# A minibinder at the sheet edge of a DUF3303 protein

The starting design is a 93-residue minibinder that lies along an exposed strand of its target, a bacterial DUF3303 domain-containing protein. All structures and binding effects here are model predictions, not experimental findings.

Target sequence: MLYMVIEYFNAGAAAAIHRRDRGRQLPPGLEYVDSWVDLNYFRCFQLMRTDDPSLFDTWIQAWCDLGHFEIIPVRTSAEAAQHIADQL

Starting design: GEEEVEVVEVGNLLIEKTKNRIVIYSNSAKGAENRADFVLKNYKKINPYQFRSKLKGLETYLKYSKSERAKKKVEKAIEALAERGEELLEEEQ

Co-folded model of the target and the binder:
């Protein structure tokens, strides 16, 4: 399943970006897809995939000193359209 | 009804669960101090997105964490945000 992970930086983006340049430290089963930093450099939108959302707890232990995280299950726009069409 | 909120502590994490999302904060005193330090240093310059996010994170730690170490600094940061909130309201006028 896809999850949009929104990272809210404690002290701005610089420390998080520098730590990520050294590697994302993902546990097995948690996949990074892509990410975008907002133009205020205040938060990052990070698309991830896993079948086991408890892996977010494992991953965030290493990163929670830099900010806090909001994890939202999502569908692609195509998947959402198909889901809505199936209910009509 | 209203959004139901469950908050649990798991290791160094405060995990806030709702029907639609999971929000994860550091429950460590260091993480809370980092959040508070940023606010105390920068509150006069933060934008409305930062204001809402920083306030939420500080209030969650203050309300739900069992650790007392960082709470005094978190309270000071919330007070600084109250001053910033008044400035943001004036900007709307």
């Amino acid at each position: 399943m896809l999850y949009m992970v929104i990272e809210y930086f404690n002290a701005g983006a610089a420390a998080a970006i520098h730590r990520r340049d050294r590697g994302r430290q993902l546990p097995p089963g948690l996949e990074y897809v892509d990410s975008w930093v907002d133009l205020n450099y205040f938060r990052c939108f990070q698309l991830m995939r896993t079948d086991d959302p408890s892996l977010f707890d494992t991953w965030i232990q290493a990163w929670c000193d830099l900010g806090h995280f909001e994890i939202i299950p999502v569908r692609t726009s195509a998947e959402a359209a198909q889901h809505i069409a199936d209910q009509l | 009804g209203e959004e139901e909120v469950e908050v649990v502590e798991v290791g160094n994490l405060l995990i806030e669960k709702t029907k639609n999302r999971i929000v994860i904060y550091s429950n460590s005193a260091k993480g809370a101090e980092n959040r508070a330090d940023f606010v105390l240093k920068n509150y006069k310059k933060i934008n409305p997105y930062q204001f809402r996010s920083k306030l939420k994170g500080l209030e969650t730690y203050l309300k739900y964490s069992k650790s007392e170490r960082a709470k005094k600094k978190v309270e000071k940061a919330i007070e600084a945000l109250a001053e910033r909130g008044e400035e943001l309201l004036e900007e709307e006028q």

The binder's third strand extends the target's sheet, with Ile22 and Ile24 making backbone hydrogen bonds to target Ile71 and Phe69. Beside them, binder Arg21 forms a salt bridge with target Glu70. Leu13, on the second strand, rests against the target's helical stretch from Asp57 to Cys64, while two binder helices reach the target's Tyr8 to Ala11 and Phe42.

Each mutant is made from, and compared with, the incumbent, meaning the best design so far. All mutations are in the binder.

## Around the target's His68

What does Gly57 to Ala do in the second helix?

Prediction: Binding is stronger, and this mutant becomes the incumbent. Glycine has no lasting target contact, whereas alanine just grazes target His68. So small a contact may matter less than alanine's greater preference for helices.

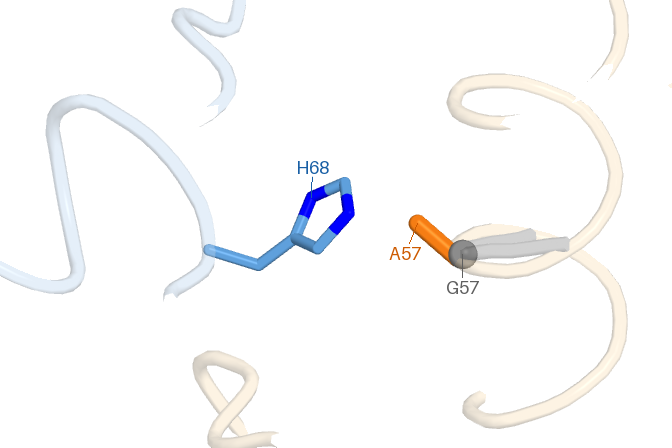
Gly57 to Ala beside target His68, with the old side chain gray, the new one orange and target residues blue. Here and below, any dashes link polar atoms that lie close in one sampled model; the text goes by what most predictions agree on, which may be fewer bonds.

What happens with Val23 to His, in the third strand, and Tyr49 to Lys, in the second helix?

Prediction: Affinity falls sharply, and the incumbent stays. Val23 lies against target Glu70 and Tyr49 against target Phe42, but the model cannot place the mutant reliably. Either mutation could be responsible.

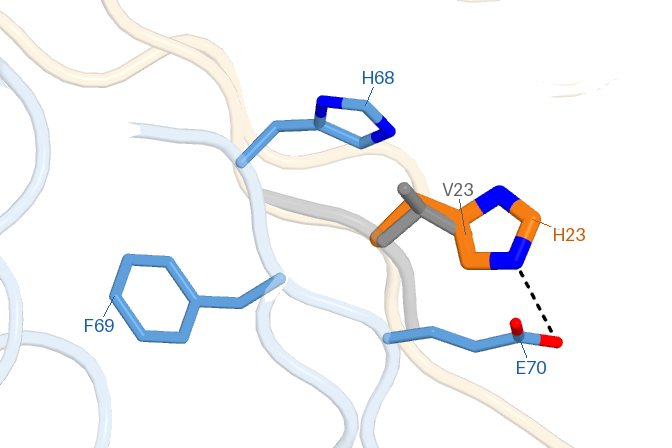
Val23 to His near target His68, Phe69 and Glu70.

How do Tyr25 to Phe, in the third strand, and Phe38 to Tyr, in the first helix, fare together?

Prediction: Binding is improved, and both are carried forward. One ring loses a hydroxyl and the other gains one. Phe25 still meets target His68, while Tyr38 keeps target Ala11 but leaves Asn10. These contacts do not explain the gain.

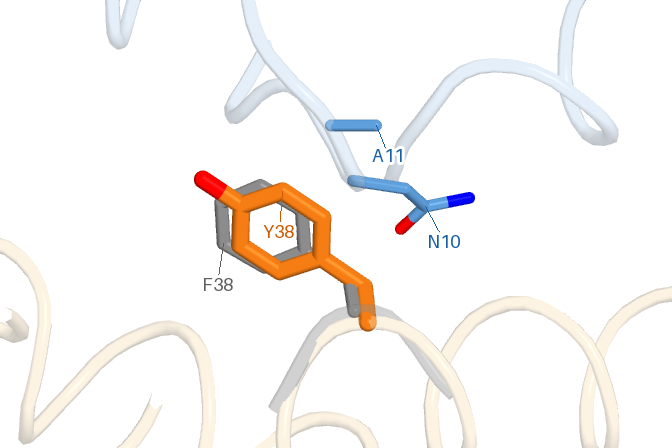
Phe38 to Tyr with target Asn10 and Ala11.

## The paired strand and the neighboring target helix

What follows from Ile22 to Val and Ile24 to Met in the third strand, with Ser53 to Arg in the second helix?

Prediction: The mutant is far less likely to bind, by the model, and is dropped. Both backbone pairings survive, Met24 additionally reaches target Phe56, and Arg53 meets target Tyr8 as serine did. More contact evidently need not help. Methionine's flexibility may be a cost, but no mutation is isolated.

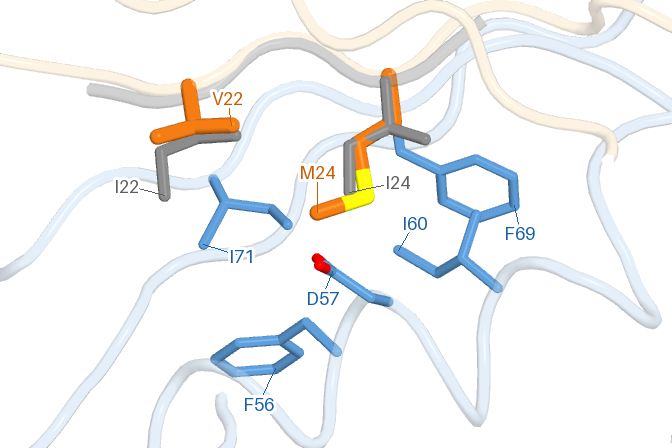
Ile24 to Met and Ile22 to Val with target Phe56, Asp57, Ile60, Phe69 and Ile71.

What about Leu13 to Ile and Phe25 to Met on the strands, plus Asn20 to His in a loop?

Prediction: Binding is much weaker, so none is kept. Ile13 retains target Gln61 and Cys64 but loses Asp57. Met25 still meets target His68, and position 20 only skims target Ile72 and Pro73 either way. Altered branching at 13 or the missing ring at 25 could worsen the fit.

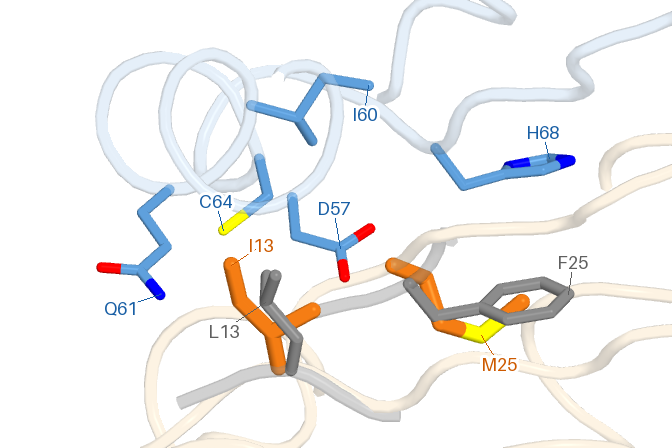
Leu13 to Ile and Phe25 to Met with target Asp57, Ile60, Gln61, Cys64 and His68.

What does Ile24 to Arg do alone?

Prediction: It greatly destabilizes the complex and is rejected. Isoleucine nestles against target Asp57, Ile60 and Ile71, while the arginine mutant has no dependable placement. Burying a charge beside two isoleucines is probably costly, even with an aspartate nearby.

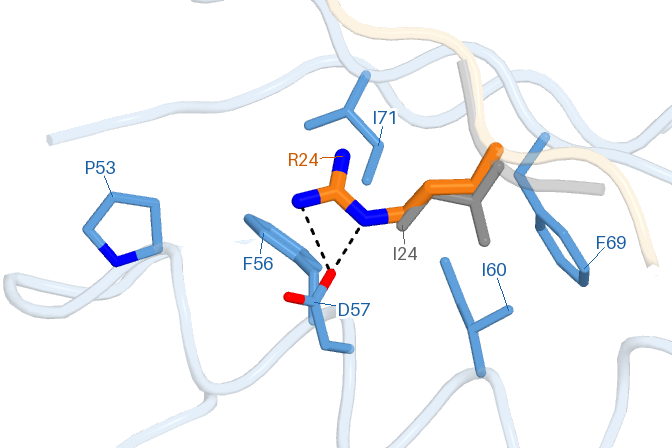
Ile24 to Arg near target Phe56, Asp57, Ile60, Phe69 and Ile71.

How does the design respond to Leu13 to Ser, Ile22 to Val and, in the first helix, Arg35 to Phe?

Prediction: Affinity falls steeply, and the incumbent remains. The mutant's position on the target is uncertain. It gives up the leucine that covers target Gln61 and Cys64 and the arginine beside target Asn10, and shortens a side chain on the paired strand. Their separate costs are unknown.

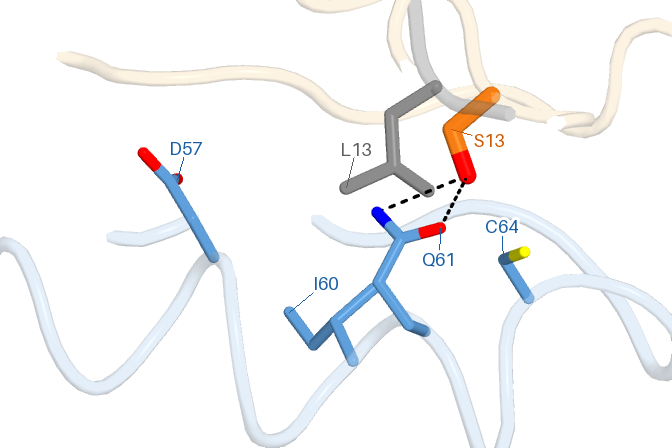
Leu13 to Ser near target Asp57, Ile60, Gln61 and Cys64.

## The polar flanks

What comes of Val10 to Lys, in the first strand, and Gly31 to Ala, in the first helix?

Prediction: Affinity rises, giving a new incumbent. Valine only brushes target Gln61, whereas the longer, positive lysine forms a salt bridge with target Asp57. Position 31 has no persistent contact before or after, though alanine may steady its helix. Both could contribute.

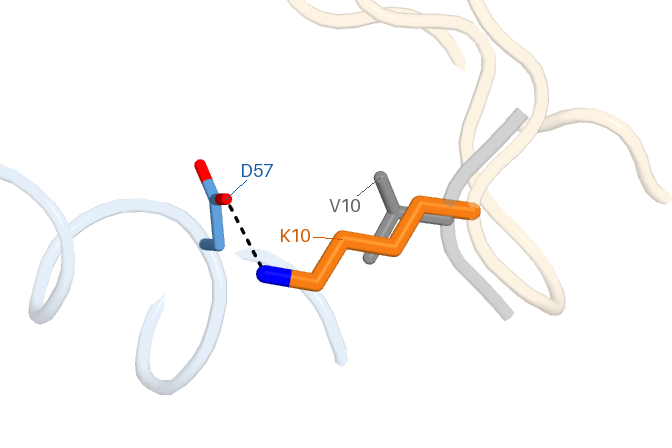
Val10 to Lys with target Asp57.

What is the effect of Asn34 to Ile in the first helix?

Prediction: Binding is reduced, so Asn34 stays. The asparagine makes no regular target contact, and isoleucine only grazes target Asn10, Ala11 and Asp65. A branched hydrophobic side chain probably gains little in these mostly polar surroundings.

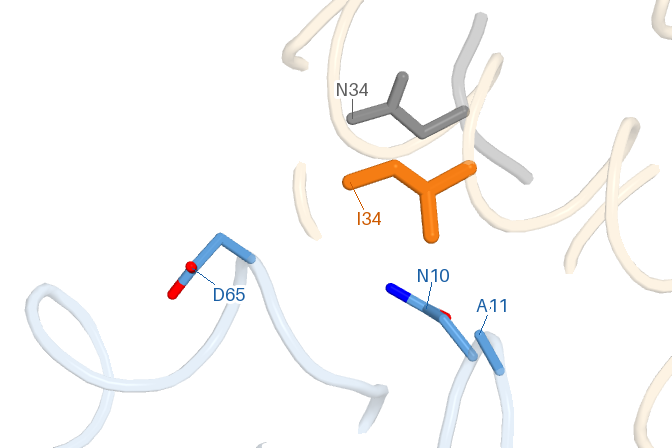
Asn34 to Ile near target Asn10, Ala11 and Asp65.

How do Asn27 to Leu, in a loop, and Tyr49 to Asp and Gln50 to Glu, in the second helix, work together?

Prediction: They stabilize the complex, and all three join the incumbent. Tyr49 by now merely skims target Asn40, whereas Asp49 meets target Phe42 and forms a salt bridge with Arg43. Glu50 keeps glutamine's contact with Phe42, and position 27 stays clear of the target. Elsewhere, binder Ile22 settles against target Ile71, and binder Ala31 against target Asp65. The new charge pair is a plausible cause, though never tested alone.

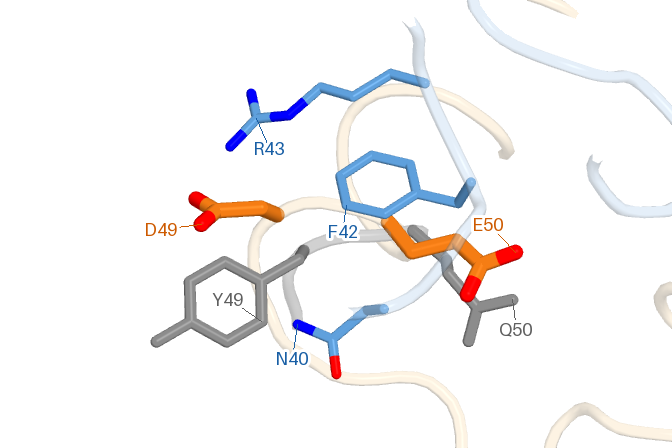
Tyr49 to Asp and Gln50 to Glu with target Asn40, Phe42 and Arg43.

What happens when the only mutation is Arg35 to Lys?

Prediction: Binding is far weaker, and arginine is retained. Lysine keeps the hydrogen bond to target Asn10 and adds one to His68, but binder Lys10, Ile22 and Ala31 each lose a contact. Charge alone seems insufficient here, and arginine's reach and flat tip may help seat the binder.

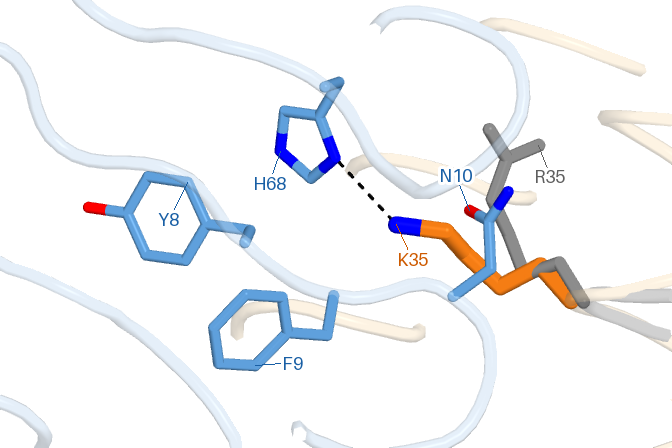
Arg35 to Lys with target Tyr8, Phe9, Asn10 and His68.

And Arg21 to Lys, in the third strand, with Asn47 to Leu in a loop?

Prediction: The mutant is much less likely to bind, by the model, and is set aside. Lys21 preserves the salt bridge to target Glu70 but loses arginine's contact with Ile72. Position 47 remains marginal, near target Asn40. Binder Lys10 and Leu13 also fit less closely against target Asp57, suggesting a wider shift that either mutation could cause.

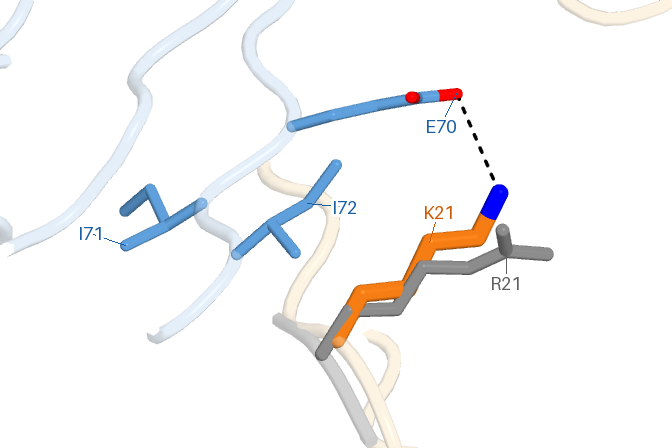
Arg21 to Lys with target Glu70, Ile71 and Ile72.

## Side chains of the sheet and helices

What does Ile24 to Gln do?

Prediction: Affinity falls a long way, and the incumbent stands. Glutamine keeps the backbone bond to target Phe69 and the contact with Ile60, but loses Ile71, as does binder Ile22. An amide probably suits this hydrophobic patch poorly, even without a charge.

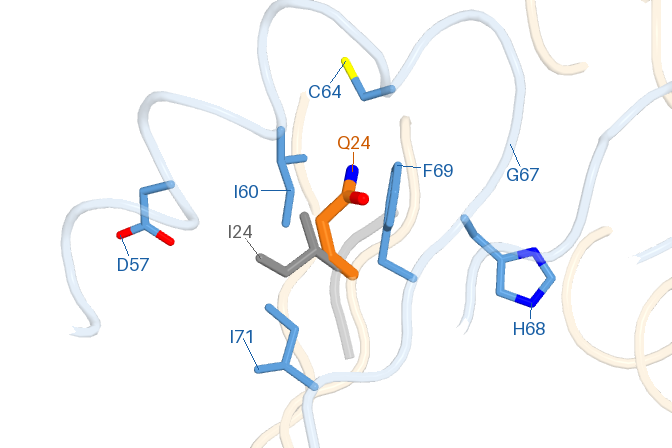
Ile24 to Gln with target Asp57, Ile60, Cys64, Phe69 and Ile71.

What results from Leu13 to Arg, Ala31 to Phe and Arg35 to Trp?

Prediction: Binding is weaker, and the trio is not kept. Arg13 gains a salt bridge with target Asp57, Phe31 reaches target Cys64 as well as Asp65, and Trp35 trades the hydrogen bond to target Asn10 for one to Asp65's backbone. However, binder Asp49 loses its salt bridge with target Arg43. The added bulk may nudge the binder out of place.

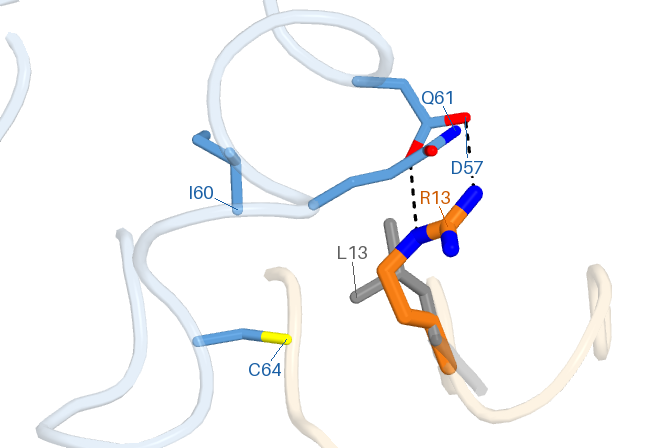
Leu13 to Arg with target Asp57, Ile60, Gln61 and Cys64.

How does Val23 to Leu fare?

Prediction: Binding is essentially unchanged, so the incumbent keeps valine. Val23 now only lightly touches target His68, Phe69 and Glu70, while the longer leucine rests against Glu70. That closer contact brings no evident benefit.

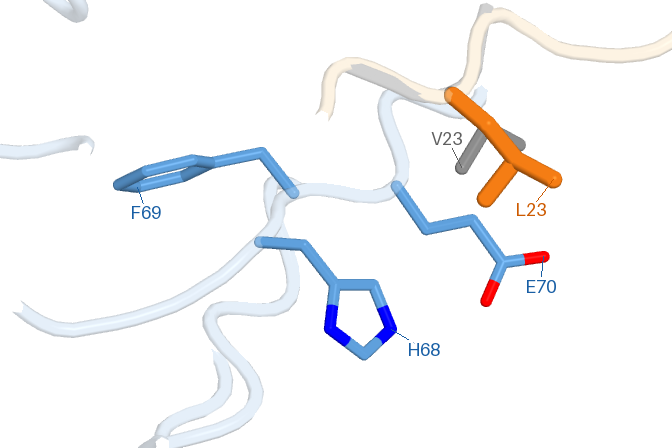
Val23 to Leu beside target His68, Phe69 and Glu70.

What do Arg35 to Asn, Glu50 to Leu and Ala57 to Leu do across the two helices?

Prediction: Binding is greatly reduced, and all three are discarded. They keep their respective target partners, Asn10, Phe42 and His68, yet binder Lys10, Leu13 and Ala31 lose contacts. Losing Arg35 may contribute, given the lysine result, but either leucine could too.

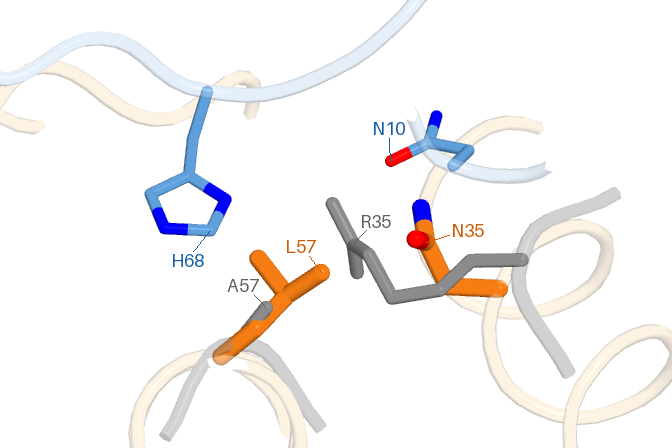
Arg35 to Asn and Ala57 to Leu with target Asn10 and His68.

## The whole interface

The best design carries Val10 to Lys, Tyr25 to Phe, Asn27 to Leu, Gly31 to Ala, Phe38 to Tyr, Tyr49 to Asp, Gln50 to Glu and Gly57 to Ala. Its predicted binding is far stronger than the starting design's, and its interface is modelled with confidence.

Final design: GEEEVEVVEKGNLLIEKTKNRIVIFSLSAKAAENRADYVLKNYKKINPDEFRSKLKALETYLKYSKSERAKKKVEKAIEALAERGEELLEEEQ

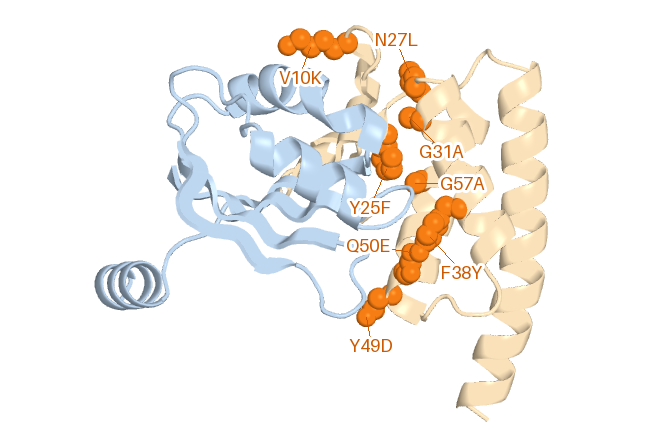
The final complex, with the target pale blue, the binder pale orange and side chains that differ from the start as orange spheres.

The predictions favor a binder strand paired with target Phe69 and Ile71, with hydrophobic Ile24 against target Ile60 and Ile71. They also favor Arg35 beside target Asn10, and alanine over glycine at binder position 57. Single mutations support these three side-chain choices.

Less certainly, since the evidence comes from combined mutations, they favor Leu13 against the target helix, Phe25 against target His68, and three charge pairs: binder Lys10 with target Asp57, binder Arg21 with target Glu70, and binder Asp49 with target Arg43. Binder position 23 accepts valine or leucine.

They argue against polar or charged side chains at binder position 24, isoleucine at 34 and lysine at 35. Added bulk or an extra hydrogen bond is not enough to improve predicted binding, particularly when contacts elsewhere are lost.